# Substitutions in a minibinder directed at cyanobacterial ClpS

The starting design was an 83-residue minibinder that laid its second and third helices, and the loop between them, against ClpS, the ATP-dependent Clp protease adapter protein of Cyanophyceae.

Target sequence: MSTEVIEKRSTATIRKPAPRYRVLLHNDDFNSMEYVVQSLMQTIAGMTQPQAVDIMMEAHTNGTALVITCIQEHAEFYCETLKNKGLTSSIEPDE

Starting design: SRAGREARTSRRLLREFKRLLPELEALRPSRSARKLQGFAARLIIQLEEGRPAPGSDGVPESLEALEHIAAHMQAFIDAERAR

Predicted structure:
Amino acid sequence: MSTEVIEKRSTATIRKPAPRYRVLLHNDDFNSMEYVVQSLMQTIAGMTQPQAVDIMMEAHTNGTALVITCIQEHAEFYCETLKNKGLTSSIEPDE
Amino acid sequence: SRAGREARTSRRLLREFKRLLPELEALRPSRSARKLQGFAARLIIQLEEGRPAPGSDGVPESLEALEHIAAHMQAFIDAERAR
């Protein structure tokens, strides 16, 4: 009676959403600001040019900018794609 | 009209970048300031002539993106002057 109900609540509690990761862009001196904006828009679906400008400028000014927060599989894909375009990128858990 | 608003915005942004460039040049030398100086100069060329600056992959064409760039340049200047 109560044991089954407790286990169902525990099981439901254990089924948390997939952990999220932050995709970061780091400043670099090799790529033009224009290329960085273009690369962000090509990599992140739905990213607008003003959004990409804000991210590029934040990385330029502060060394690091948040690109997007998403599930780990997507964050790894975005990070690798940005790195393949010659940009400096990393991911970290969104804690 | 939309075309009239965009022309006015484009002229305003051109004036803004022409004001920002010497202010960026007056800051303490830094790699960040030099990159912004080059960016402002290329944007001025594009707004005056409608062509990408030499050696660039193309400047942002969105007037909204250009407004964001100008705002970031101004914020950089303000922060550097406050240091």
């Amino acid at each position: 009676m109560s044991t089954e109900v407790i286990e169902k609540r525990s099981t439901a509690t254990i089924r948390k959403p997939a952990p999220r990761y932050r995709v970061l862009l780091h400043n670099d001196d090799f790529n033009s600001m224009e290329y960085v904006v273009q690369s962000l828009m090509q990599t992140i679906a739905g990213m607008t040019q003003p959004q990409a400008v804000d991210i590029m400028m934040e990385a330029h000014t502060n060394g690091t900018a948040l690109v997007i927060t998403c599930i780990q599989e997507h964050a790894e894909f975005y990070c690798e794609t940005l790195k393949n375009k010659g940009l400096t990128s990393s991911i970290e858990p969104d804690e | 009209s939309r075309a009239g608003r965009e022309a006015r915005t484009s002229r305003r942004l051109l004036r803004e970048f022409k004001r920002l460039l010497p202010e960026l040049e007056a800051l303490r030398p830094s790699r960040s300031a030099r990159k912004l100086q080059g960016f402002a100069a290329r944007l001025i060329i594009q707004l005056e002539e409608g062509r990408p600056a030499p050696g660039s992959d193309g400047v942002p064409e969105s007037l909204e993106a250009l407004e964001h760039i100008a705002a970031h340049m101004q914020a950089f200047i303000d922060a550097e002057r406050a240091r």

On binder helix 2, Leu36 and Phe39 covered the target's Met33, Met56 and Met57, while Arg31 and Arg42 formed salt bridges with target Asp29 and Glu34. The loop crossed target Gln49, and helix 3 followed target Pro50, Val53 and Asp54. All structures and changes in binding described here came from computation, not experiment.

## Ala65→Gly

Ala65, on binder helix 3, rested against target Gln49 and Pro50. With glycine there, predicted affinity decreased sharply, and the binder could not be placed reliably. Losing the methyl group probably cost both packing and helix stability.

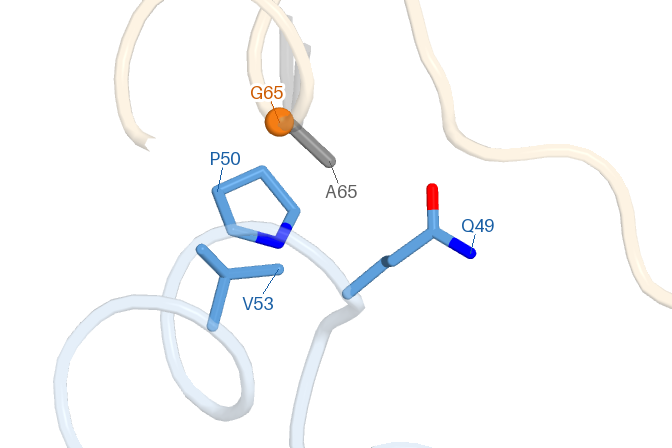
Ala65→Gly, with the old residue in gray, the new one in orange and target Gln49, Pro50 and Val53 in blue. In every panel, a dashed line is a polar contact in that particular model; the text counts only contacts that most of the models share.

## Glu64→Trp

The neighboring Glu64 also leaned on target Pro50. The tryptophan variant was a far poorer predicted binder, with no dependable pose. A bulky indole may be hard to accommodate at this edge.

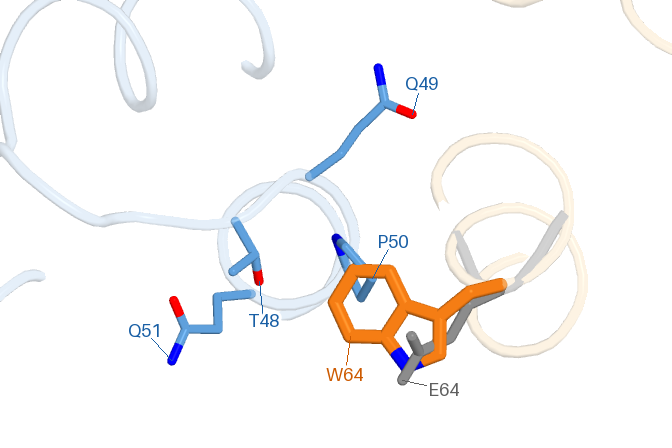
Glu64→Trp, overlaid on the earlier pose beside target Thr48, Gln49, Pro50 and Gln51.

## Ala65→Asn + His72→Met

Binder Ala65 met target Gln49 and Pro50, while His72 hydrogen-bonded to target Asp54 and touched Met57. The pair was predicted to be severely damaging, and no clear binding mode emerged. Methionine cannot replace that hydrogen bond and asparagine suits helices poorly, so either could have contributed.

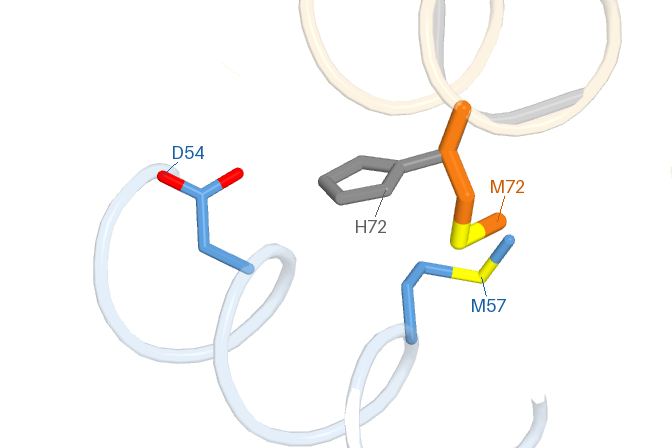
His72→Met, overlaid on the earlier pose with target Asp54 and Met57.

## Glu64→Ile + Ala65→Met

Both original binder residues lay against target Pro50, with Ala65 also meeting Gln49. This variant was inferior by the score. In a shifted pose, Met65 reached target Met33, Glu34 and Val37, and Ile64 grazed Gln49. The binder lost its Arg31 salt bridge and the backbone hydrogen bond from Ser32 to target His60, which perhaps outweighed the new packing.

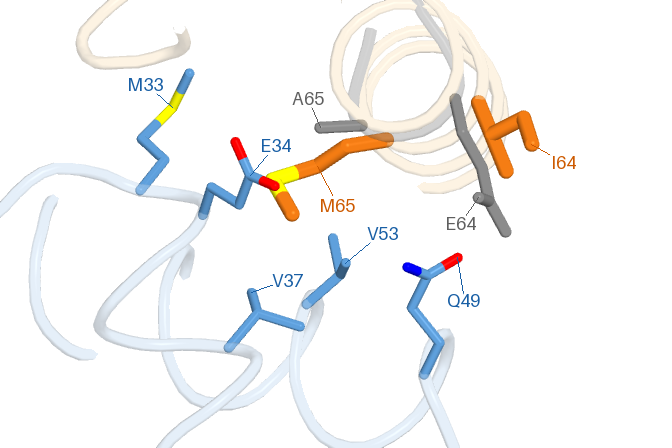
Glu64→Ile + Ala65→Met near target Met33, Glu34, Val37, Gln49 and Val53, with the old binder overlaid on the new pose.

## Arg42→Glu

Binder Arg42 formed a salt bridge with target Glu34. Reversing its charge greatly decreased predicted affinity and left the pose uncertain. An attraction had probably become a repulsion between two carboxylates.

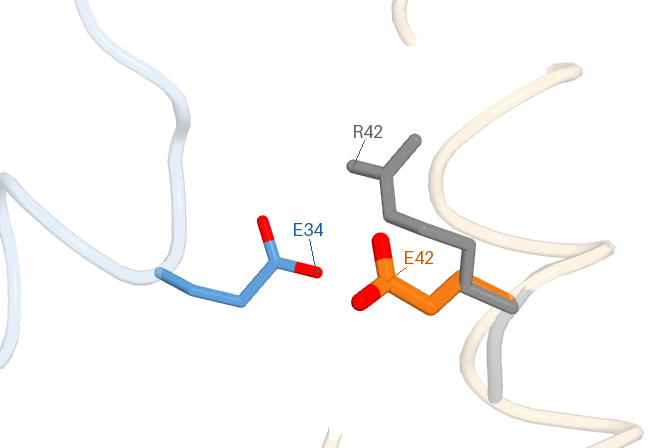
Arg42→Glu and target Glu34, shown in the earlier pose.

## Asp57→Glu

In the binder loop, Asp57 lay against target Tyr35. Lengthening it by one methylene was predicted to be strongly advantageous, and this variant replaced the starting design as the current lead. Glu57 only brushed target Glu34, so the contacts do not explain the gain.

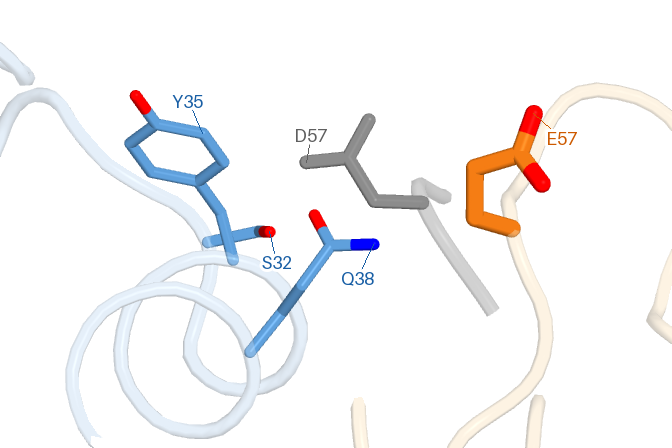
Asp57→Glu near target Ser32, Tyr35 and Gln38.

## Val59→Asn + Ser62→Asn

In the current lead, Val59 touched target Glu34, and Ser62 made a backbone hydrogen bond to target Gln49. The double asparagine variant was far inferior by the score and had no well-defined placement. Either substitution may have altered the loop's shape.

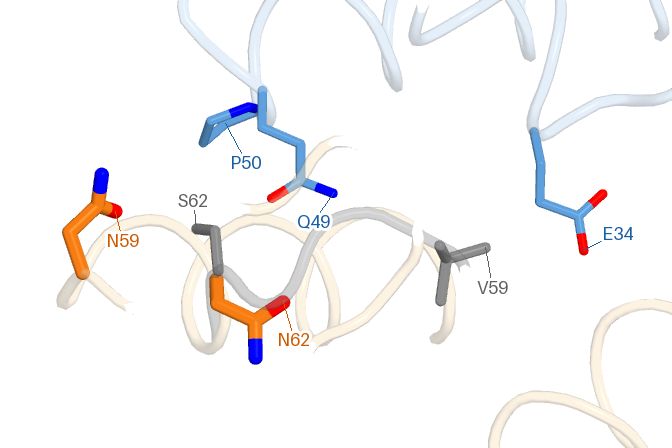
Val59→Asn + Ser62→Asn with target Glu34, Gln49 and Pro50.

## Glu64→Asp + Ala65→Leu

Binder Glu64 and Ala65 both contacted target Pro50. Predicted affinity decreased steeply from that of the current lead, and the complex was poorly defined. Leucine may have crowded a close approach, or aspartate may have weakened the helix.

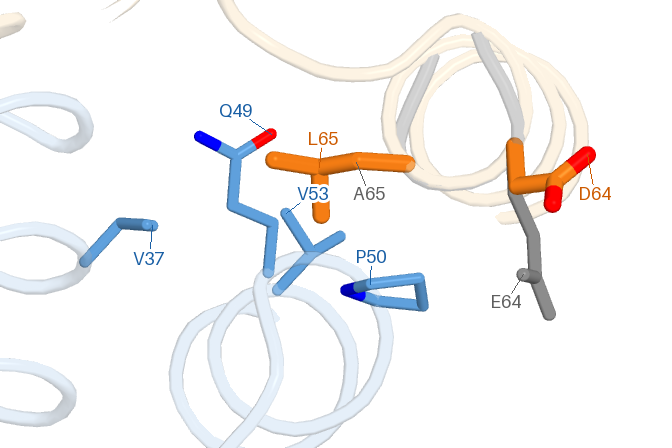
Glu64→Asp + Ala65→Leu, overlaid on the earlier pose with target Val37, Gln49, Pro50 and Val53.

## Lys35→Ile + Pro60→His

Binder Lys35 hydrogen-bonded to the target backbone at Asp28 and Asn31, and binder Pro60 sat against target Gln49. The result was a much poorer predicted binder of uncertain orientation. Losing either the lysine's amino group or the proline's restraint on the loop could explain it.

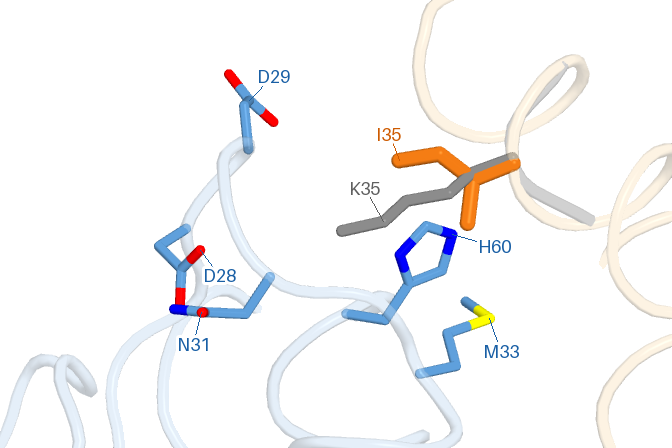
Lys35→Ile in the earlier pose, among target Asp28, Asp29, Asn31, Met33 and His60.

## Leu36→Ile + Arg42→Val

Binder Leu36 nestled among target Met33, Met57 and His60, while Arg42 paired with target Glu34. Replacing both was predicted to be highly damaging, and no trustworthy pose resulted. Likely causes were the missing salt bridge and two β-branched residues in one helix.

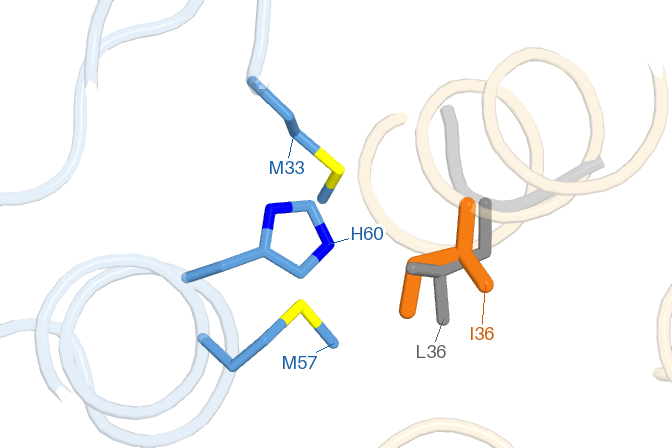
Leu36→Ile with target Met33, Met57 and His60.

## Gly58→His + His68→Tyr

Binder Gly58 skimmed target Glu34, while His68 touched target Pro50 and hydrogen-bonded to Asp54. By the score, the variant was greatly inferior, and its placement was unresolved. Tyrosine may have been too long for that bond, or the loop may have needed glycine's flexibility.

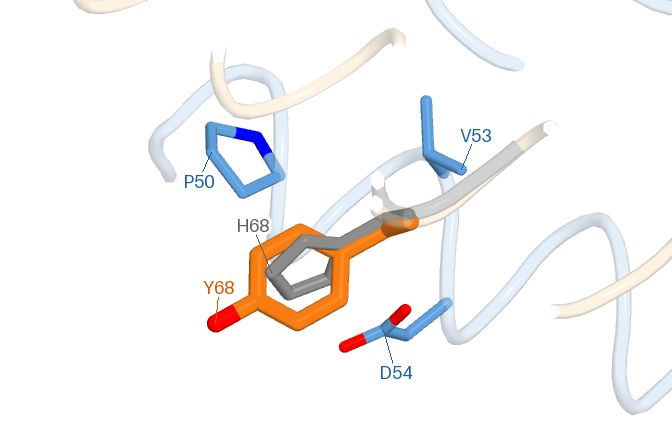
His68→Tyr in the earlier pose, beside target Pro50, Val53 and Asp54.

## Ser32→Pro + Ser62→Glu

These binder serines made backbone hydrogen bonds to target His60 and Gln49, respectively. A large decrease in predicted affinity followed, without a reliable pose. Proline could have distorted helix 2, and glutamate could have fitted poorly where the loop enters helix 3.

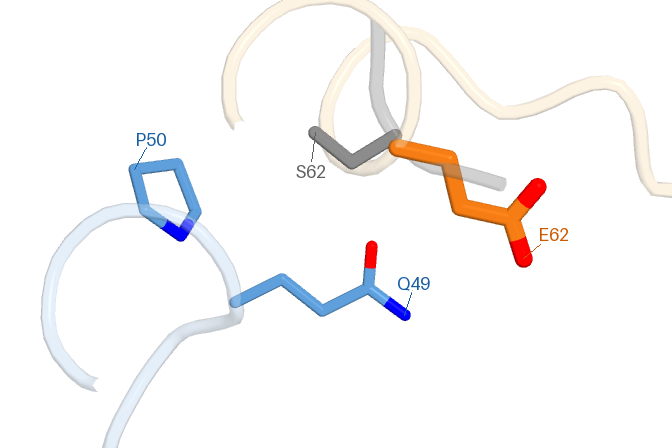
Ser62→Glu, overlaid on the earlier pose with target Gln49 and Pro50.

## Phe39→Ile + Ile69→Val

Binder Phe39 covered target Met33, Glu34 and Met56, and Ile69 met target Val53. Shrinking both gave a far poorer predicted binder with no settled position. The smaller side chains probably left the hydrophobic center underfilled.

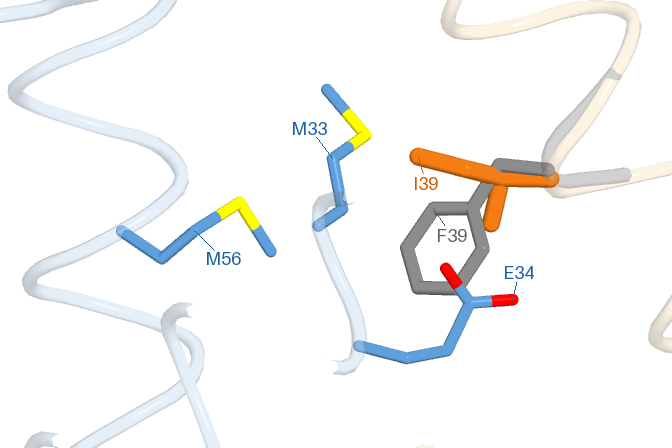
Phe39→Ile in the earlier pose, with target Met33, Glu34 and Met56.

## His68→Trp

Binder His68, next to target Pro50 and hydrogen-bonded to Asp54, was here changed alone. Tryptophan was predicted to be very damaging, and the binding mode became unclear. The site seems to favor a compact hydrogen-bonding ring.

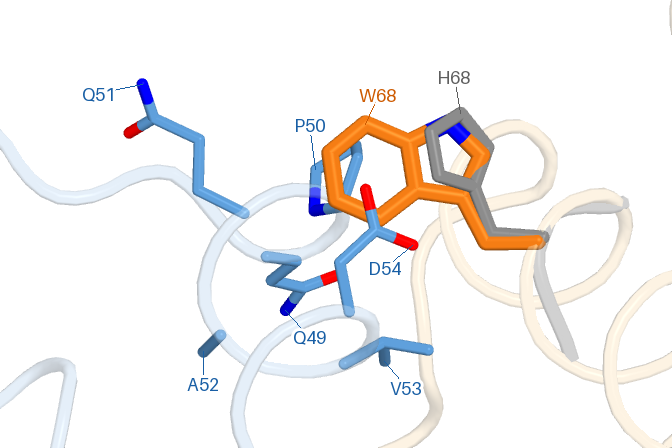
His68→Trp, overlaid on the earlier pose along target Gln49 through Asp54.

## Leu36→Lys + Glu57→Asp

Binder Leu36 contacted target Met33, Met57 and His60, while binder Glu57 lightly touched target Glu34. Predicted affinity decreased greatly. Lys36 kept target Met57 and hydrogen-bonded to Thr61 but gave up the other two contacts. Charge may suit this patch poorly, although restoring Asp57 undid the earlier gain and could alone explain the loss.

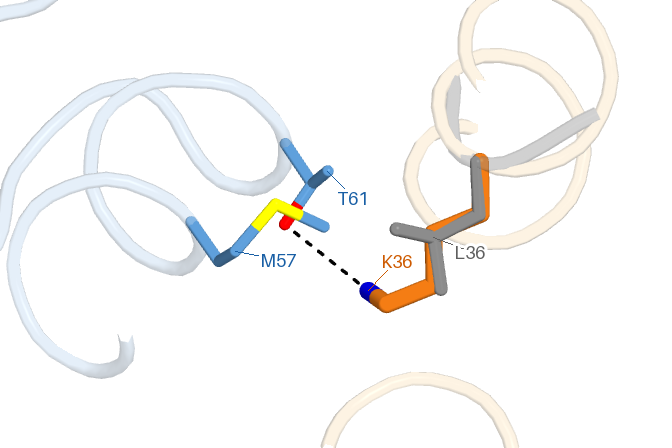
Leu36→Lys with target Met57 and Thr61, the old binder overlaid on the new pose.

## Ser32→His + Arg42→Phe

Binder Ser32 made a backbone hydrogen bond to target His60, and Arg42 bridged to target Glu34. The variant was far inferior by the score and could not be positioned with confidence. As with the other Arg42 replacements, losing the charge pair was a plausible cause.

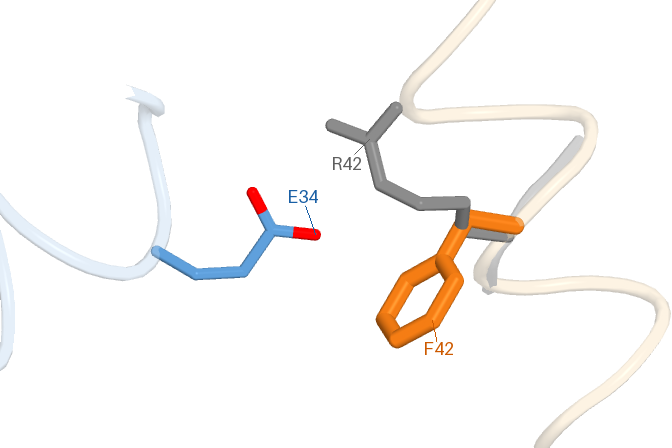
Arg42→Phe and target Glu34, shown in the earlier pose.

## Ser32→Pro + His68→Arg

Binder Ser32 and His68 hydrogen-bonded to target His60 and Asp54, respectively. Together the substitutions made a much poorer predicted binder. Arg68 formed a salt bridge with Asp54, but the pose shifted, Pro32 lacked the bond to His60, and binder Arg31 and Lys35 lost their links to target Asp29 and Asp28. The new charge pair apparently could not repay those losses.

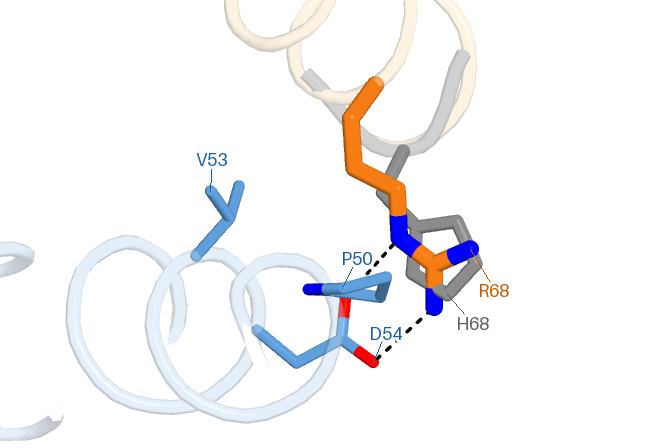
His68→Arg with target Pro50, Val53 and Asp54.

## Ile45→Thr + Glu61→Phe

In the current lead, Ile45 had no consistent target contact, and Glu61 only grazed target Gln49. Predicted affinity increased greatly, and the variant became the current lead. Phe61 settled against target Glu34, Val37, Gln49 and Val53. Binder Val59 moved from target Glu34 to Gln38, and Ser62 gained a hydrogen bond to Gln49. Covering the target valines with an aromatic ring is a plausible explanation. Thr45 remained without a regular contact, but neither substitution was tested alone.

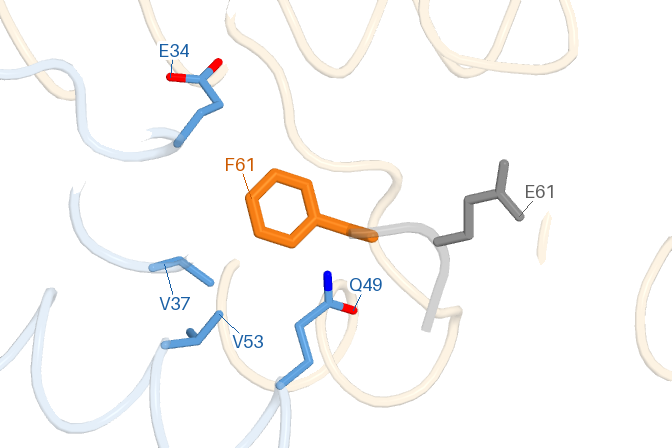
Glu61→Phe among target Glu34, Val37, Gln49 and Val53.

## Ile45→Thr + Asp57→Glu + Glu61→Phe

The best design overall carried these three substitutions. It was a far better predicted binder than the starting design, with a confidently modeled interface.

Final design: SRAGREARTSRRLLREFKRLLPELEALRPSRSARKLQGFAARLITQLEEGRPAPGSEGVPFSLEALEHIAAHMQAFIDAERAR

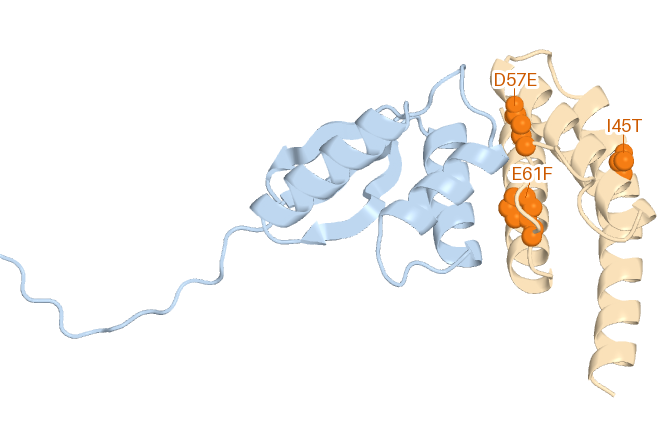
The final complex, with the target in pale blue, the binder in pale orange and side chains differing from the start as orange spheres.

The predictions favored a hydrophobic center with polar anchors around it. Binder Leu36 and Phe39 covered the target's methionines, and Ile69 met target Val53. On helix 2, positive Arg31 and Arg42 paired with target Asp29 and Glu34, while Ser32 and Lys35 supplied hydrogen bonds. On helix 3, small Ala65 fitted beside target Pro50, and His68 and His72 bonded to target Asp54. In the loop, the predictions favored glutamate over aspartate at position 57 and, together with Thr45, an aromatic Phe61, with Pro60 and Ser62 holding target Gln49.

The clearest things to avoid, each tested alone, were a negative charge at binder position 42, glycine at 65 and tryptophan at 64 or 68. Paired substitutions also argued, less directly, against shrinking the hydrophobic center or gaining contacts on helix 3 at the expense of the anchors on helix 2.